# Fitting a minibinder to a surface of acids and aromatics

How does a small protein grip a surface that is both charged and greasy? The target, the N-terminal domain of mycothiol maleylpyruvate isomerase from Arachnia, mixes carboxylates, which need water or polar partners, with hydrophobic side chains that favor burial. All structures and binding effects described here come from computation, not experiment.

The target sequence is: MDTRITQFLGHVDTFTRRIANLETDRWENPSPCEGWSAKEVLDHVIDTQRDVFGNRGLELGPRPEGAPHEAWAAHAAAVRSAVTDEETLLATYDSFFGPTTLADTLLSFYRFDLIIHAWDIQRAAGNDLELSDTELAFLETCIPSWGDIFYQDGICKRPVEVPDDADRQTRVLALTGRRC

The 69-residue starting binder is: RFKVFPFRFFFRRGGRRRYFYPAKDESGRPYVILADYYVKDGEEEYKVYAKDVKSSEWEEIDLSEDELR

Backbone model:
Amino acid sequence: MDTRITQFLGHVDTFTRRIANLETDRWENPSPCEGWSAKEVLDHVIDTQRDVFGNRGLELGPRPEGAPHEAWAAHAAAVRSAVTDEETLLATYDSFFGPTTLADTLLSFYRFDLIIHAWDIQRAAGNDLELSDTELAFLETCIPSWGDIFYQDGICKRPVEVPDDADRQTRVLALTGRRC
Amino acid sequence: RFKVFPFRFFFRRGGRRRYFYPAKDESGRPYVILADYYVKDGEEEYKVYAKDVKSSEWEEIDLSEDELR
């Protein structure tokens, strides 16, 4: 199996662990994503992944229903099955940034999505999720690589100011308009 | 014809779905495209808008969903 696919499945597994212990009532809490509960953040993560697979010709079957962690587990299992079609994941297609693949798209935009929204869901539950040095390094590289288009209306909030002595995670999250 | 981001940003609130596509035209000029789905008179309506990143104005355009995939 191509290393990029294995890496993405690892990021899916990390997200699974990060949401595993949220109590049912915490999923209805407001999140840092304005107007979204933690459950609605999870629904976004599920639905945007299903959208990109569908756009590239991979159907993941029925959209899972049920309690949030059950819906995620069923979705993650469908993703694990879908990525066995390596030819489709590695096929080149043209994009805003030039030629790319579904595998590379998952490891850039959808890895970002998994990292950021795990933080959002944990924050809604009252927790301060600590991101790893590897995740912070990834965010520090990928966010600038997307250029100013990333901050246009409807994409991402503009950066917020941080104190001069803010720690690394606070600075990185601030690039997405998030306050620690 | 547009080259779109391989990831679209979407917002769902009530019965309205909005998808934001960073995009560029054939000359490389950058835009954001908004595909806006809403309910009017009991039926789902679909309109597409484009905004040049240097502009503050959205202009309605005629693009199909397939052209954005």
């Amino acid at each position: 199996m191509d290393t990029r696919i294995t890496q993405f499945l690892g990021h899916v597994d990390t997200f699974t662990r990060r949401i595993a212990n949220l109590e049912t009532d915490r999923w209805e809490n407001p999140s840092p994503c304005e107007g979204w509960s933690a459950k609605e953040v999870l629904d976004h993560v599920i639905d945007t992944q299903r959208d990109v697979f569908g756009n590239r010709g991979l159907e993941l079957g029925p959209r899972p229903e049920g309690a949030p962690h059950e819906a995620w587990a069923a979705h993650a299992a469908a993703v694990r099955s879908a990525v066995t079609d390596e030819e489709t994941l590695l096929a080149t297609y043209d994009s805003f940034f030039g030629p790319t693949t579904l595998a590379d798209t998952l490891l850039s935009f959808y890895r970002f999505d998994l990292i950021i929204h795990a933080w959002d869901i944990q924050r809604a539950a009252g927790n301060d999720l600590e991101l790893s040095d590897t995740e912070l390094a990834f965010l520090e590289t990928c966010i600038p690589s997307w250029g100013d288009i990333f901050y246009q209306d409807g994409i991402c909030k503009r950066p917020v100011e941080v104190p001069d002595d803010a720690d690394r995670q606070t600075r990185v999250l601030a690039l997405t308009g998030r306050r620690c | 014809r547009f080259k779109v981001f391989p990831f679209r940003f979407f917002f769902r609130r009530g019965g309205r779905r909005r998808y934001f596509y960073p995009a560029k035209d054939e000359s490389g000029r950058p835009y954001v495209i908004l595909a806006d789905y809403y309910v009017k008179d009991g039926e789902e309506e679909y309109k597409v808008y484009a905004k040049d990143v240097k502009s503050s104005e959205w202009e309605e355009i005629d693009l199909s969903e397939d052209e954005l995939r």

Initially, binder F5, P6 and F7 gather around target F109, while binder R8 and R12 form salt bridges with target D51 and D47. Each round makes substitutions in the incumbent, the best design so far, and is judged against it.

## 1. F7T and F20M

Do F7T and F20M help or hurt binding? Neither, by prediction, so the incumbent stays. Binder loop residue F7 lies against target T48, F109, Y110 and D113, whereas threonine reaches only F109. Methionine keeps F20's contact with target G154. The binder shifts, bringing its P22 and P30 onto target F96, which may compensate.

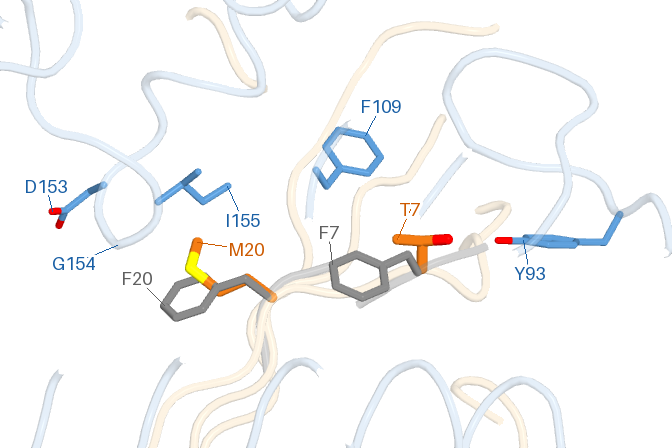
F7T and F20M near target F109 and G154, with the old binder overlaid on the new pose, old side chains gray, new ones orange and target residues blue. These views use one predicted model apiece and draw its polar contacts as dashes; the discussion ignores those that don't recur across predictions.

## 2. F7L and V32N

What do F7L and V32N do to the strength of the complex? They greatly weaken it in the model and are discarded. Binder F7 originally meets the patch around target F109, and binder V32 meets target Q152. The variant has no reliable placement, so contacts cannot explain the loss.

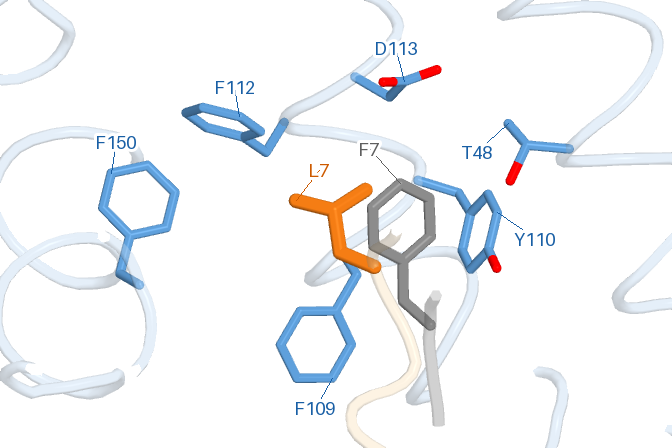
F7L with target T48, F109, Y110 and D113.

## 3. F10Y and Y31F

Are F10Y and Y31F beneficial, detrimental or neutral? They are predicted to be neutral, and neither is kept. Tyrosine preserves binder F10's packing against target H44 and D47, adding a backbone hydrogen bond to H44. Binder position 31 only grazes target I149 with either ring, so the interface changes little.

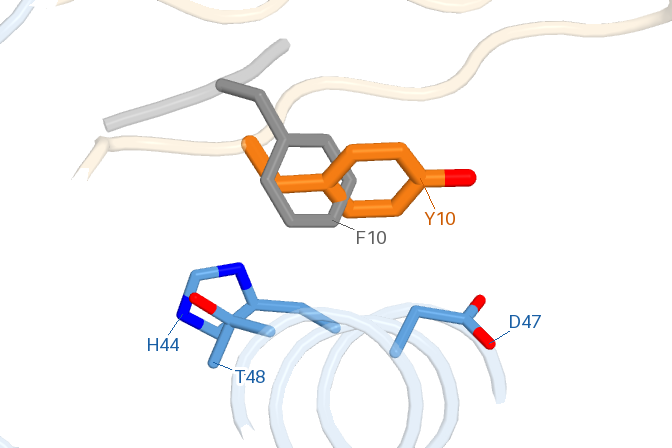
F10Y with target H44, D47 and T48.

## 4. R8Y and F20S

Does binding go down after R8Y and F20S? No, computed binding stays level, and the incumbent remains. Tyrosine trades binder R8's salt bridge to target D51 for a hydrogen bond and packing. Serine retains F20's contact with target G154 and hydrogen-bonds to the target backbone at D153. In the shifted pose, these exchanges seem to balance.

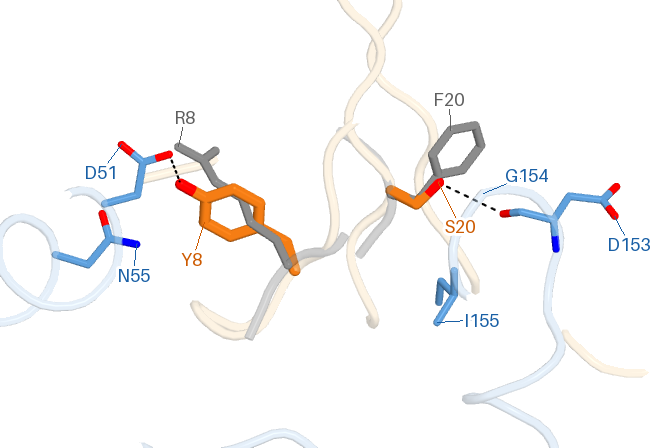
R8Y and F20S with target D51, D153 and G154.

## 5. P6L and R13K

Do P6L and R13K raise, lower or preserve binding? They raise predicted binding greatly, and both enter the incumbent. Leucine gives up proline's packing against target Y93, S95, T105 and F109 for a backbone hydrogen bond to target N55. Where binder R13 has no steady partner, lysine forms a salt bridge with target E40 and a hydrogen bond to the target's G35 backbone. This new polar anchor may matter, but the pose also shifts, and neither substitution is tested alone.

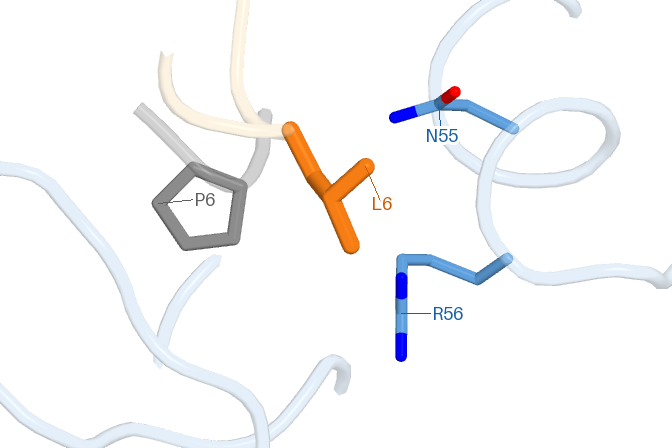
P6L near target N55 and R56, with the old binder overlaid on the new pose.

## 6. F9L and A23P

Do F9L and A23P enhance binding? No, they sharply reduce predicted binding and are dropped. In the incumbent, F9 nestles against target F109, I149 and I155, and A23 brushes target F96. No dependable pose emerges for the variant. Leucine may fill the space poorly, or proline, lacking a backbone NH, may disrupt its strand.

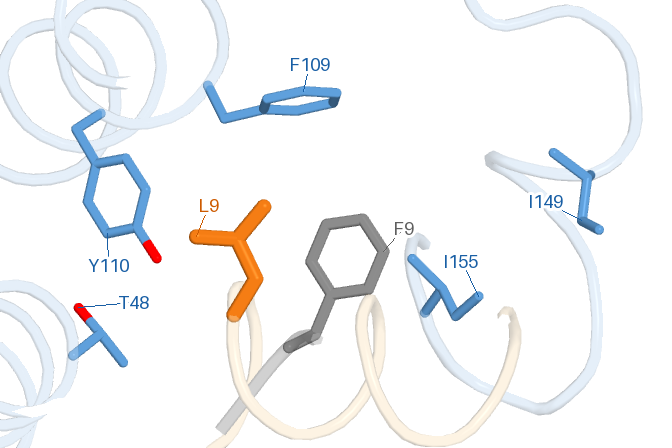
F9L with target F109, I149 and I155.

## 7. R8N and F10T

Do R8N and F10T hurt or help? They hurt modelled binding, so the incumbent holds. Asparagine replaces binder R8's salt bridge to target D51 with a backbone hydrogen bond to target T48. Threonine swaps F10's packing against target D47 and D51 for hydrogen bonds to target H44 and D51. These bonds apparently cannot repay the lost charge and surface.

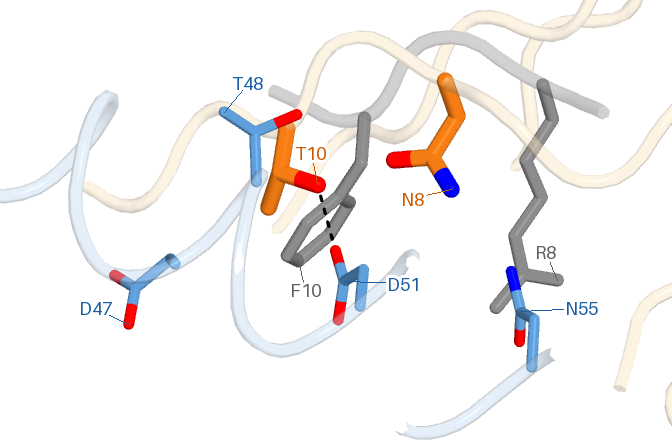
R8N and F10T with target D47, T48 and D51.

## 8. F9Q and V53D

How do F9Q and V53D affect the complex's strength? They are predicted to weaken it severely and are rejected. Of binder F9's partners, target F109, I149 and I155, glutamine keeps only I155. Aspartate loses binder V53's packing against target D148 and Q152 and its backbone hydrogen bond, merely skimming Q152. Polar groups probably suit these positions poorly, especially an acid near another acid.

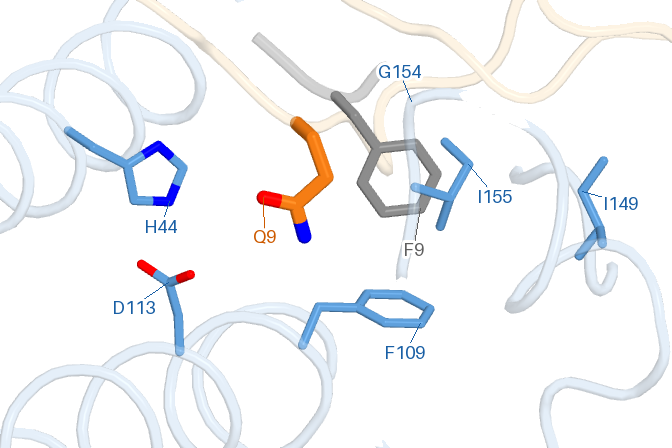
F9Q with target F109, I149 and I155.

## 9. F7I and F10E

Would you call F7I and F10E beneficial, detrimental or neutral? The prediction is detrimental, leaving the incumbent in place. Isoleucine keeps binder F7's contact with target T105 but loses target F109 and Y110. Glutamate replaces a ring lying against target D47 and D51 with a negative charge near D47, a likely source of repulsion.

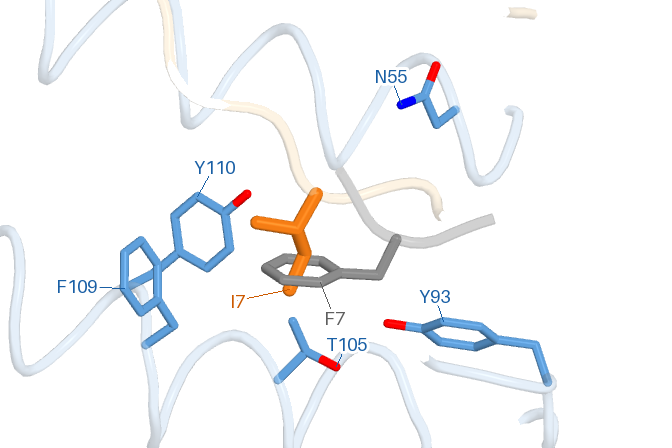
F7I with target T105, F109 and Y110.

## 10. K13H and F20H

Does binding fall with K13H and F20H? Yes, computed binding falls steeply, and both are set aside. Histidine 13 rests on target W36, abandoning lysine's links to target G35 and E40. Histidine 20 keeps target G154 but loses I155, and the binder shifts. Being mostly uncharged, histidine is plausibly a poor partner for target E40.

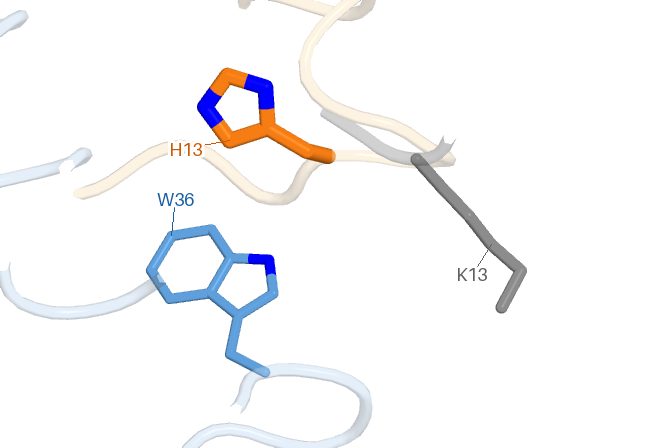
K13H near target W36, with the old binder overlaid on the new pose.

## 11. K3Q and R8P

Is binding raised, lowered or preserved by K3Q and R8P? It is greatly lowered in the model, so the incumbent stands. The binder loses its salt bridges from K3 to target D94 and from R8 to target D51. Glutamine scarcely reaches D94, and proline settles against target T48 and Y110. Removing positive charge may be costly on so acidic a surface.

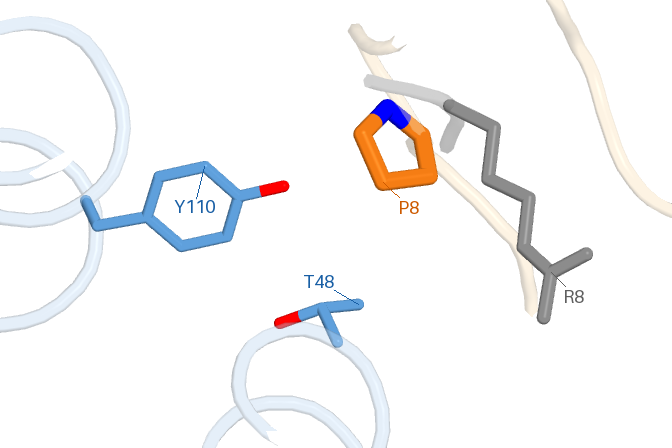
R8P near target T48 and Y110, with the old binder overlaid on the new pose.

## 12. R8V and F11S

Does the variant with R8V and F11S bind more tightly? No, it is expected to bind less well and is not kept. Valine cannot make arginine's salt bridge to target D51. Binder F11 spans target W36, H44, G154 and I155, while serine only brushes W36. Either loss could account for the decline.

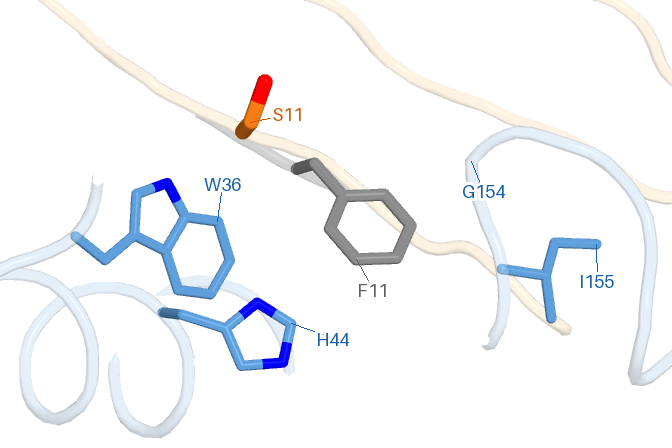
F11S with target W36, H44, G154 and I155.

## 13. F10Y and A23E

Do F10Y and A23E help or hurt? They badly hurt predicted binding and are discarded. Beforehand, binder F10 covers target D47 and D51, and binder A23 grazes target F96. Afterward, the binder cannot be placed with confidence. Tyrosine is tolerated in round 3, which casts suspicion on A23E, although that round uses an earlier incumbent.

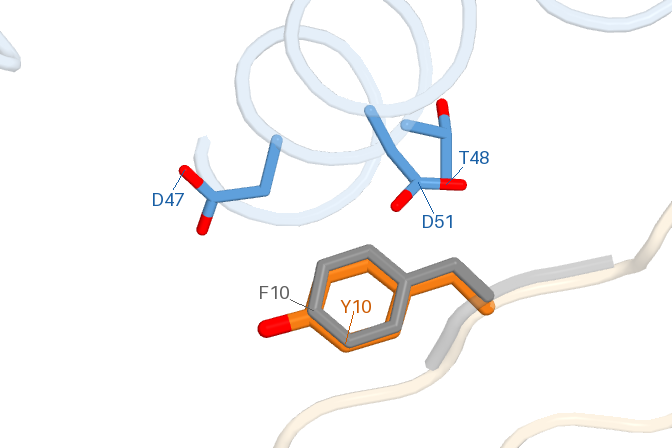
F10Y with target D47, T48 and D51.

## 14. F10M and K51Y

What happens to the complex with F10M and K51Y? Its computed strength drops sharply, and the incumbent stays. Methionine retains binder F10's contacts with target D47 and D51 and adds target T48. Tyrosine keeps binder K51's hydrogen bond to target Q152 and adds packing there. Binder F9 loses target I149, and binder V53 its hydrogen bond to Q152, but these modest changes hardly explain so large a drop.

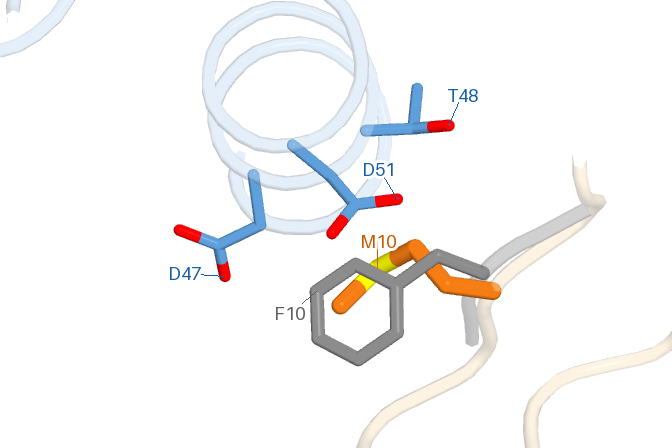
F10M with target D47, T48 and D51.

## 15. F7P and G15N

Is the pairing of F7P and G15N beneficial, detrimental or neutral? It is beneficial by prediction and becomes the incumbent. Proline keeps binder F7's contacts with target T105 and F109 while releasing target Y110. Binder position 15 has no steady contact before or after. The contacts offer no clear cause, though both substitutions could stiffen their loops.

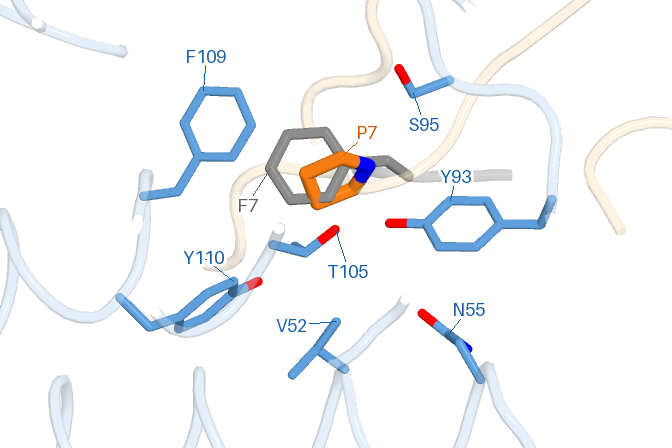
F7P with target T105, F109 and Y110.

## 16. F10I and R69N

Does binding decline after F10I and R69N? Yes, modelled binding declines, and neither is retained. Isoleucine keeps binder F10's backbone hydrogen bond to target H44 and its contact with target D51, but loses target D47. The binder's previously unengaged position 69 now skims target N55. A branched side chain may cover this helix less well than a flat ring.

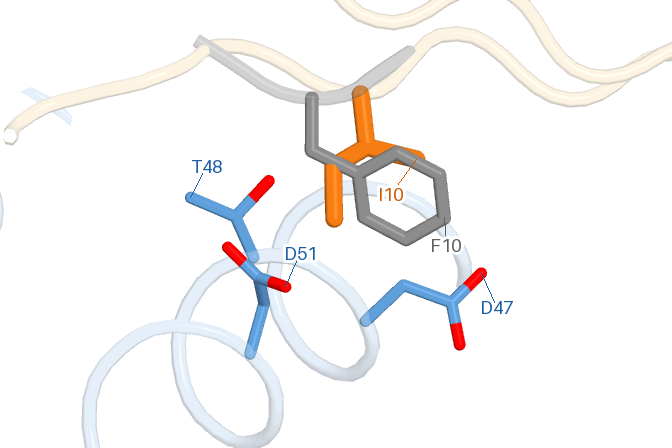
F10I with target D47, T48 and D51.

## 17. L6E and F20Y

Do L6E and F20Y raise, lower or preserve binding? They preserve predicted binding, so the incumbent is unchanged. Glutamate exchanges leucine's contact with target N55 for a salt bridge to target R56, packing against target Y93 and a backbone hydrogen bond with target F96. Tyrosine, like binder F20, covers target G154 and I155. Binder P7 loses target T105 and binder F9 loses I155, perhaps cancelling the gains.

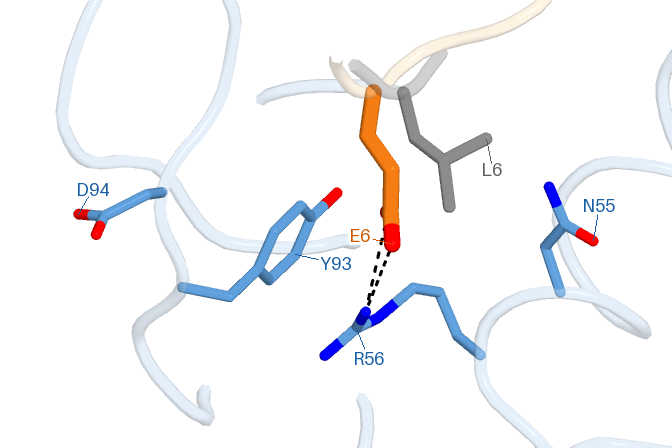
L6E with target N55, R56 and Y93.

## 18. R8K and Y19W

Do R8K and Y19W enhance binding? No, they reduce computed binding and are left out. Lysine keeps arginine's salt bridge to target D51 and adds a hydrogen bond to target N55. Tryptophan hydrogen-bonds to D51, which binder Y19 only grazes. Binder F11 loses target I155, but otherwise the contacts leave the decline unexplained.

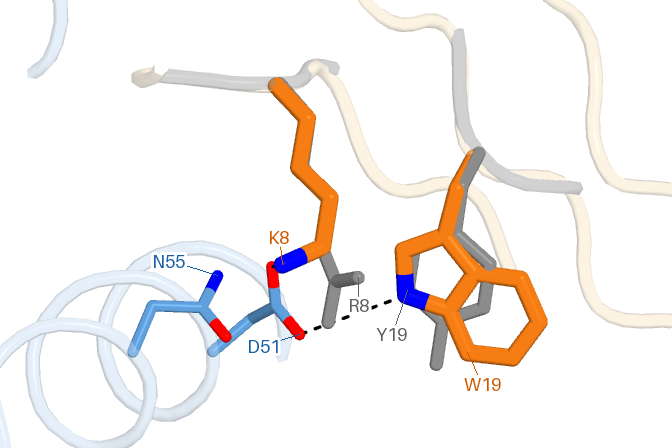
R8K and Y19W with target D51 and N55.

## What this target wants from a binder

The best design comes from round 15 and carries P6L, F7P, R13K and G15N. It is predicted to bind far better than the start, with a confidently modelled interface.

Its sequence is: RFKVFLPRFFFRKGNRRRYFYPAKDESGRPYVILADYYVKDGEEEYKVYAKDVKSSEWEEIDLSEDELR

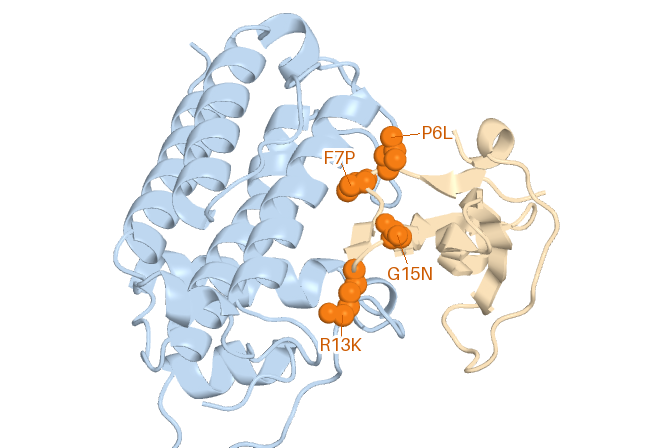
The final complex, with the target pale blue, the binder pale orange and side chains that differ from the start as orange spheres.

The predictions favor a binder that answers acids with cations: R8 for target D51, R12 for target D47 and K13 for target E40. Between these they favor aromatic rings, with binder F9 against target I155, F10 across target D47 and D51, and F11 against target W36 and H44. Binder F5, P22, K24 and P30 surround target F96, while binder V32, K51 and V53 meet target Q152.

The binder's loop has more latitude: position 6 accepts leucine or glutamate, and position 7 needs no aromatic ring, with proline in the best design. Position 20 also tolerates several side chains.

Because substitutions come in pairs, individual blame remains tentative. Still, the predictions favor avoiding nonaromatic residues at binder positions 9 to 11, short side chains at 8, histidine at 13, proline or glutamate at 23, and new acids beside the target's carboxylates.